Client: The target is an acyl carrier protein from Bacillota: MQEFFEIVRKILAEQLSRDESEITMESTFEELEADSIDIVEMIMALEDIYNLEFPEDDLEDYSNLGDLVKALYEYLQQVQK

The starting binder is a nanobody: EVQLVESGGGLVKPGGSLRLSCAASGFKFSIRLMAWFRQAPGKEREFVSAIDFRGNTNYADSVKGRFTISRDNAKNSLYLQMNSLRAEDTAVYYCAAGRTYRLYPLGPEGVKYWGQGTLVTVSS

Here is the predicted structure of the unmutated complex.
Amino acid sequence: MQEFFEIVRKILAEQLSRDESEITMESTFEELEADSIDIVEMIMALEDIYNLEFPEDDLEDYSNLGDLVKALYEYLQQVQK
Amino acid sequence: EVQLVESGGGLVKPGGSLRLSCAASGFKFSIRLMAWFRQAPGKEREFVSAIDFRGNTNYADSVKGRFTISRDNAKNSLYLQMNSLRAEDTAVYYCAAGRTYRLYPLGPEGVKYWGQGTLVTVSS
Repeated sequence: MQEFFEIVRKILAEQLSRDESEITMESTFEELEADSIDIVEMIMALEDIYNLEFPEDDLEDYSNLGDLVKALYEYLQQVQK
Repeated sequence: EVQLVESGGGLVKPGGSLRLSCAASGFKFSIRLMAWFRQAPGKEREFVSAIDFRGNTNYADSVKGRFTISRDNAKNSLYLQMNSLRAEDTAVYYCAAGRTYRLYPLGPEGVKYWGQGTLVTVSS
């Protein structure tokens, strides 16, 4: 989990041109000024890193970063076991 | 509530043109993979064209060079410009929203939302 969030933090910081320290599990996408396209781009970058496709259940509709990260991590645990 | 409402279908002579429209509501249109499918009488629904959120497009071989898919995110609308129409293009045309964001050949099982369809008839 912690290592996964660090990867997410780096991707999102680069996409949004922000310092990684501005991004926490409690952040909202509104606070980060990230739109639905930014969320989709982050998801697709993670898919490329892990060479897989996350299930599409409106992942772009999350408002809270931590909730999205938990959902993605749970899926990674399923397919990597 | 999700809605996909097609319009612009009708009767046209071979070699003619039609432009289909699809008005979308109830979901984030701008990030969705959007597509057109068609179903001729007695046949299965088949893929026609798709366009992703980046504007990249894909076409069935049977329509390449004749059909052009486009989207207008400000209007939540999907379009299909159909030129050089043939009798074989006669079908009910469906607007579709994909489950995935990625531009790959899309089967009906990969569709999350369907429209009700608009009839295109190509006849002399």

How does it sit?

Consultant: Every structure and outcome here is a computed prediction, not a laboratory measurement. Numbering runs sequentially along each chain, without an antibody scheme. The binder's Ile31 in CDR1, Phe53 in CDR2 and Tyr101 in CDR3 cover a helical target patch containing Ile37, Val40 and Met44. Around it, binder Lys28, Arg32, Arg54 and Lys112 pair with target Asp61, Glu60, Glu41 and Asp58, respectively, while binder Arg102 reaches target Glu47 and Asp48. This is our reference until a mutant improves on it.

Client: Does the binder's Ile31Thr mutant bind more tightly?

Consultant: No, predicted binding is essentially unchanged. Threonine still rests against target Ser36, Ile37 and Val40, and adds a hydrogen bond to Glu60. Binder Arg32 loses its salt bridge to that glutamate, which may cancel the gain.

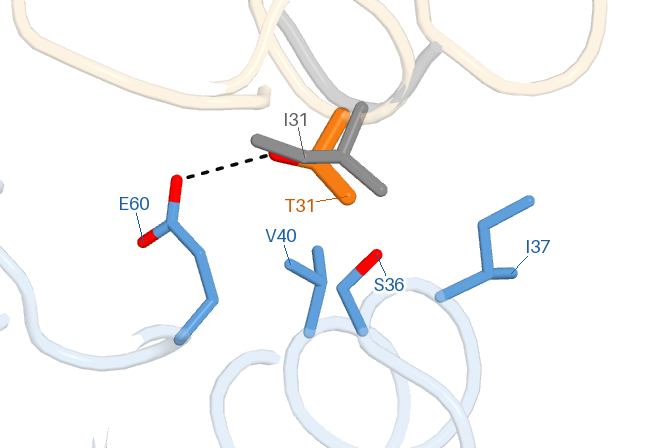
Ile31Thr beside target Ser36, Ile37, Val40 and Glu60, with the old side chain gray, the new one orange and target residues blue. Throughout, dashed lines are the polar contacts of just the one model drawn; the text counts only contacts that most of the models share.

Client: Are Ser30Lys, Arg99Lys and Tyr101Arg together harmful or helpful?

Consultant: Neither; the prediction is roughly neutral, so the reference stays. Arg101 trades tyrosine's contacts with target Glu60 for salt bridges to Glu47 and Glu56. Lys30 reaches target Ile37, while position 99 still only grazes target Glu56. Binder Lys28 loses a hydrogen bond and Arg32 its salt bridge, so gains and losses may balance.

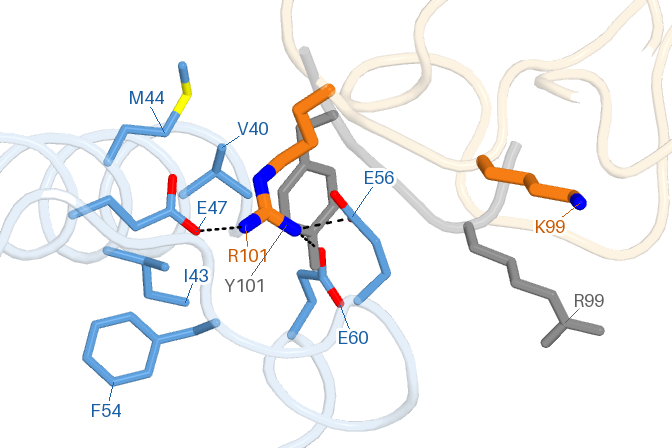
Tyr101Arg and Arg99Lys, with target Val40, Glu47, Glu56 and Glu60.

Client: Can the mutant with Ser30Lys, Ile31Thr and Tyr104Arg out-bind the reference?

Consultant: Yes, it is predicted to, and it becomes the reference. Positions 30 and 104 previously had no steady partner. Now Lys30 pairs with target Asp35, and Arg104 in CDR3 with target Glu53, while Thr31 hydrogen-bonds to target Glu60. Since Ile31Thr alone was neutral, the added positive charges plausibly help against this acidic surface, though neither is isolated.

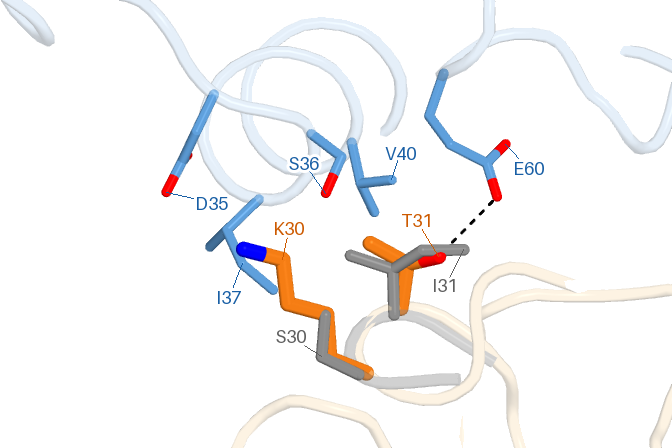
Ile31Thr and Ser30Lys, with target Asp35, Ile37 and Glu60.

Client: Would Arg102Ser, Pro105Asp and Leu106Ile in CDR3 strengthen the grip?

Consultant: No, they weaken the predicted grip, and the mutant has no reliable placement. Serine is too short and lacks the charge to replace Arg102, which lay against target Met44 and paired with Glu47 and Asp48. That is a likely cause, although the other substitutions, at positions without steady contacts, could reshape the loop.

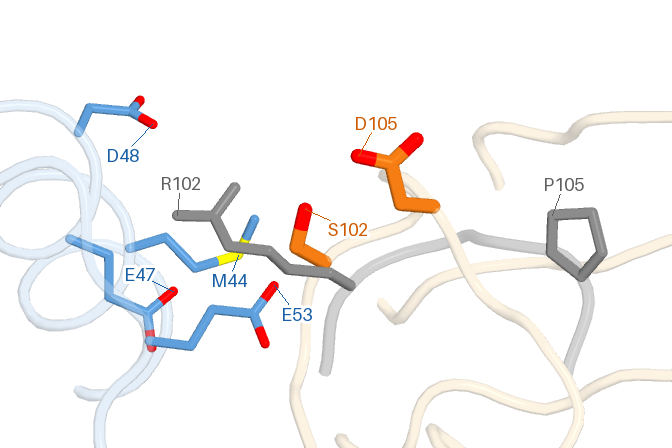
Arg102Ser and Pro105Asp, with target Met44, Glu47, Asp48 and Glu53.

Client: Do Tyr101Arg, Arg102Asn and Lys112His cost us anything?

Consultant: Yes, a great deal of predicted binding is lost. No dependable arrangement emerges, so I can only reason from the old contacts. Tyr101 hydrogen-bonded to target Leu59 and Glu60, Arg102 held the target's helical acids, and Lys112 paired with target Asp57 and Asp58. Replacing them together probably strips CDR3 of much of its hold.

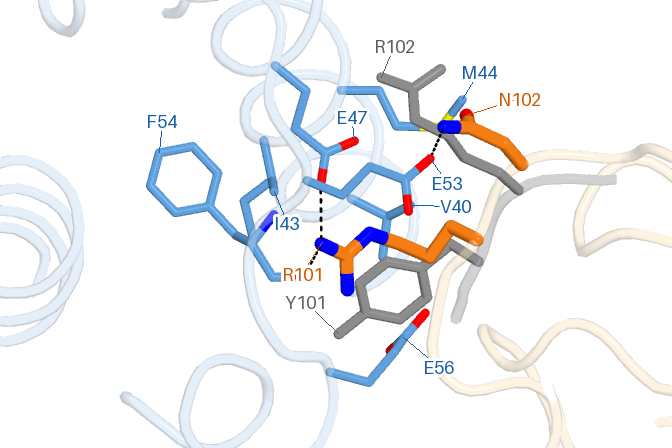
Tyr101Arg and Arg102Asn, with target Val40, Met44, Glu47 and Glu53.

Client: With Thr31Ile, Arg102Asn and Arg104Glu, is binding tighter than the reference's?

Consultant: No, it is predicted to be far weaker, with the binder's position uncertain. Isoleucine was tolerated at 31 in the starting design, so suspicion falls on CDR3. Asn102 cannot form arginine's salt bridges, and Glu104 puts a negative charge where target Glu53 had a positive partner.

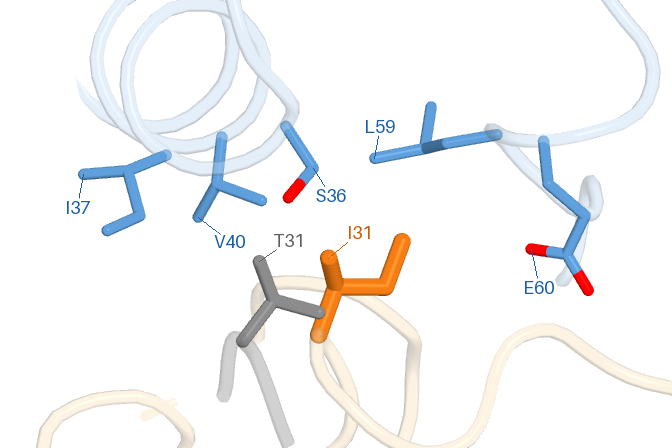
Thr31Ile, with target Ser36, Ile37, Val40 and Glu60.

Client: Do Lys28Asn, Lys30Phe and Tyr101Asn help or harm the complex?

Consultant: They harm it badly in the prediction, leaving no trustworthy pose. The CDR1 lysines paired with target Asp61 and Asp35, and the tyrosine lay against target Val40 and Glu60. Losing both charge and aromatic surface could explain it, but the blame cannot be divided.

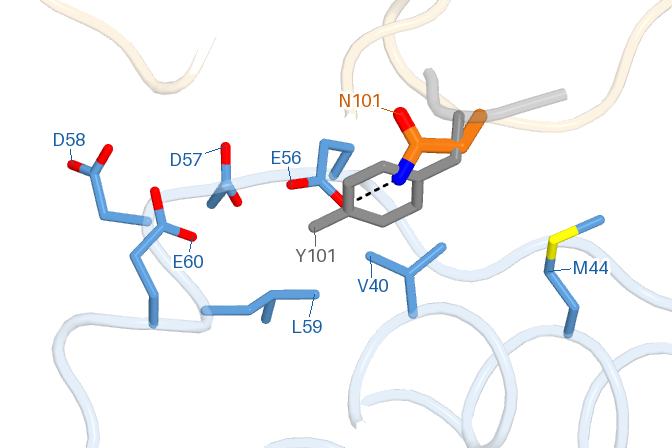
Tyr101Asn, with target Val40, Leu59 and Glu60.

Client: Can Arg32Tyr, Arg99Tyr and Arg102Leu beat the reference?

Consultant: No, predicted binding falls far short, and the binder finds no convincing position. Arg32 had paired with target Asp58, whereas Arg99 only brushed target Asp57. Leu102 might suit target Met44, but cannot pair with the neighboring acids. Removing so much positive charge probably suits this surface poorly.

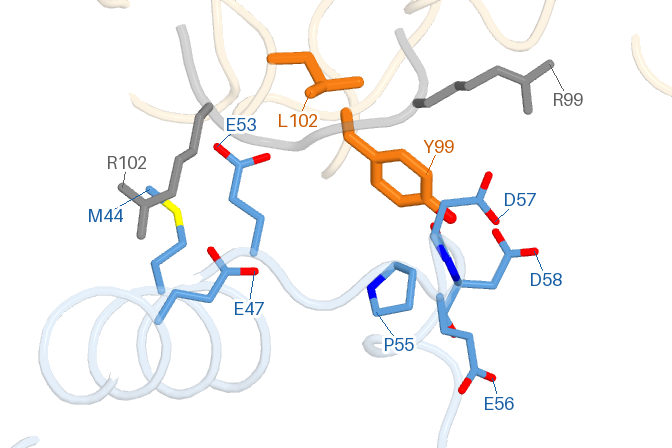
Arg102Leu and Arg99Tyr laid onto the earlier design's pose, with target Met44, Glu47 and Asp57.

Client: Would Gly98Ala strengthen the binder's hold?

Consultant: No, computed binding stays roughly where it was, so glycine remains. Neither residue makes steady contact with the target from this spot at the base of CDR3, and the extra methyl group seems simply tolerated.

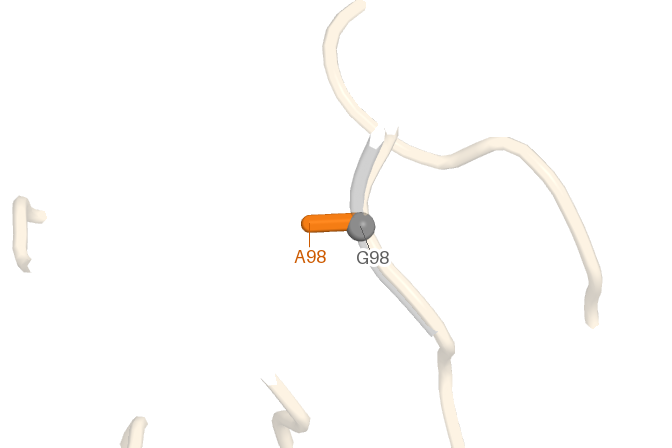
Gly98Ala, with no target residue close enough to draw.

Client: Is there any cost to Arg32Ser, Phe53His and Gly110Asp?

Consultant: No, this mutant gains predicted binding and becomes the reference. His53 keeps a ring against target Ile37, Val40 and Met44 while hydrogen-bonding to Glu41, which phenylalanine's side chain cannot do. Ser32 gives up arginine's contacts with target Asp57 and Asp58, and Asp110 in CDR3 has no steady partner. Elsewhere, binder Tyr101 spreads onto target Ile43 and Met44, and binder Thr100 bonds to target Glu53. The improved fit may outweigh the lost salt bridges, including binder Lys30's to target Asp35.

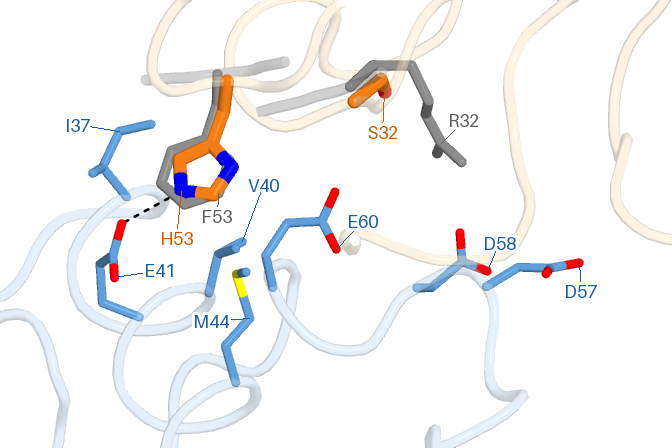
Phe53His and Arg32Ser, with target Ile37, Glu41, Met44 and Asp58.

Client: Does a mutant with Thr31Ile, Leu33Pro and Tyr101Arg bind more tightly?

Consultant: No, modelled binding is weaker. Ile31 and Arg101 keep much of the packing, but both forfeit hydrogen bonds to target Glu60, and Arg101 turns to target Glu47 and the backbone of Phe54 and Pro55. Swaps between these same residues appeared in neutral mutants earlier, so the cause may be their combination, or Pro33, which has no steady target contact but could strain CDR1.

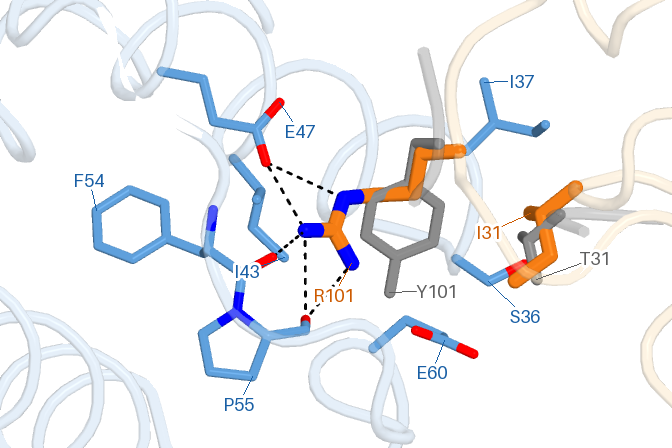
Tyr101Arg and Thr31Ile, with target Glu47, Phe54, Pro55 and Glu60.

Client: Is Gly98Ala harmful or helpful on the present reference?

Consultant: Helpful, the prediction says, and it is carried forward. Ala98 still has no steady target contact, though its neighbor Arg99 now settles against target Asp57. Alanine may restrict the loop in a way that pays only in this background, but the contacts do not fully explain why it was neutral before.

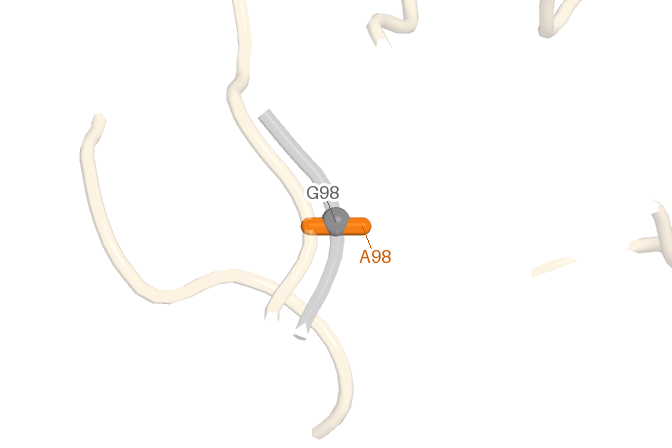
Gly98Ala, with no target residue near enough to show.

Client: Can Thr31Arg, Arg104Lys and Tyr113Ser out-bind that design?

Consultant: No, they are expected to fall far short, with no reliable pose. Thr31 fitted among target Ser36, Ile37, Val40 and Glu60, where arginine may be too bulky. Lys104 keeps the charge that paired with target Glu53, and Tyr113 in CDR3 only skimmed target Asp58, but either substitution could contribute.

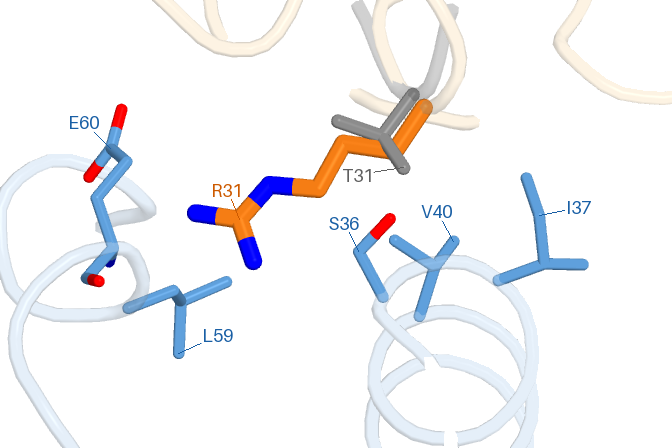
Thr31Arg, with target Ser36, Ile37, Val40 and Glu60.

Client: Would Lys28Gln, Arg54Met and Arg99Asn tighten the grip?

Consultant: No, the predicted grip weakens. Salt bridges to target Asp61, Glu41 and Asp57 disappear. Gln28 and Asn99 find hydrogen bonds to the target's backbone, Met54 makes only glancing contact, and binder Thr31 loses its hold on target Glu60. The neutral contacts apparently cannot replace the charge pairs.

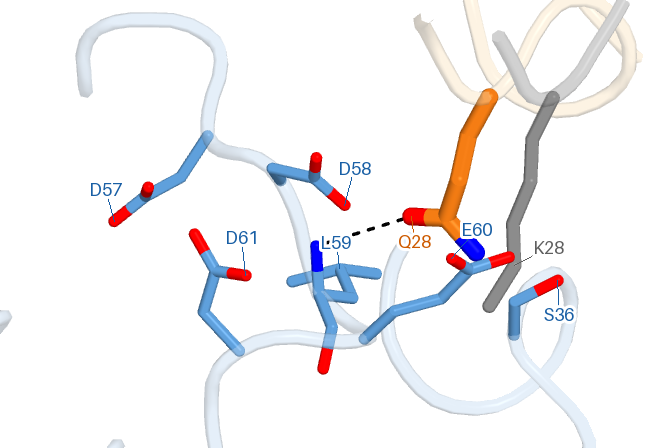
Lys28Gln, with target Leu59, Glu60 and Asp61.

Client: Do Lys28Arg, Leu33Thr and Asn56Ser cost any binding?

Consultant: No, predicted binding improves, making this the reference. Arg28 preserves the salt bridge to target Asp61 and extends its packing to Glu60, perhaps through its broader charged tip. Positions 33 in CDR1 and 56 in CDR2 have no steady target contact before or after, though indirect effects remain possible.

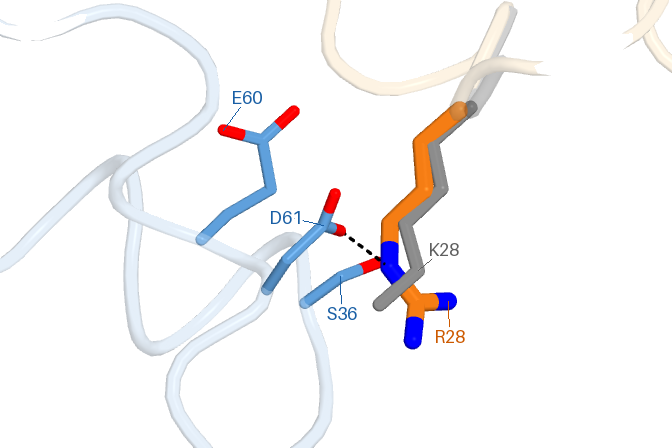
Lys28Arg, with target Ser36, Glu60 and Asp61.

Client: Does the His53Phe mutant bind more tightly than the reference?

Consultant: No, binding is predicted to be weaker, so histidine stays. Phenylalanine adds contact with target Val40 but loses the hydrogen bond to Glu41, and some packing against target Asp57 and Asp61 slips elsewhere. This lone substitution suggests that a polar ring better suits the boundary between hydrophobic patch and acid.

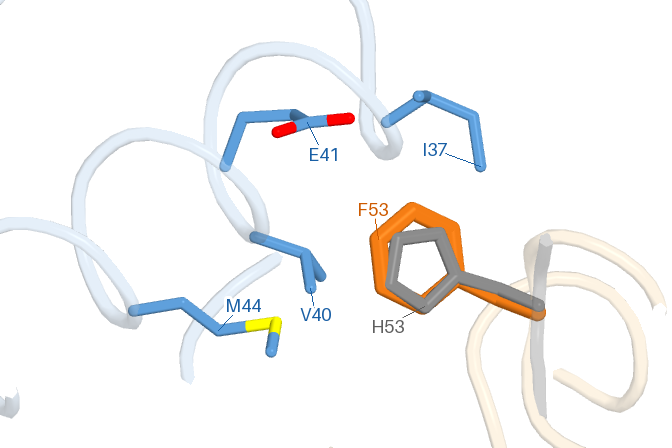
His53Phe, with target Ile37, Val40, Glu41 and Met44.

Client: Which design comes out best overall?

Consultant: The one carrying Lys28Arg, Ser30Lys, Ile31Thr, Arg32Ser, Leu33Thr, Phe53His, Asn56Ser, Gly98Ala, Tyr104Arg and Gly110Asp. It is predicted to bind far better than the start, with a confidently modelled interface: EVQLVESGGGLVKPGGSLRLSCAASGFRFKTSTMAWFRQAPGKEREFVSAIDHRGSTNYADSVKGRFTISRDNAKNSLYLQMNSLRAEDTAVYYCAAARTYRLRPLGPEDVKYWGQGTLVTVSS

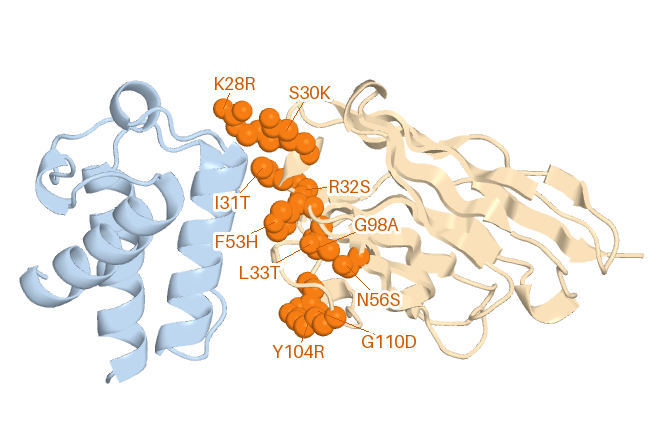
The whole final complex, with the target pale blue, the binder pale orange and side chains that differ from the start as orange spheres.

Client: What does this target want from a binder?

Consultant: The predictions favor covering the target's Ile37, Val40 and Met44 patch with side chains that also hydrogen-bond to the bordering acids. On the binder, that means compact threonine at 31, histidine at 53 and tyrosine at 101, with the clearest evidence for histidine. Around them, they favor positive charges at 28, 54, 99, 102, 104 and 112, with alanine at 98 helping in some backgrounds.

They argue against replacing binder Arg102, since every mutant lacking it fares worse, though always alongside other substitutions. A long side chain at 31, proline at 33 and an acid at 104 are suspect on similarly mixed evidence. Some charge is dispensable, as binder Arg32 shows, but the predictions favor keeping the positive residues that stay paired with the target's acidic rim.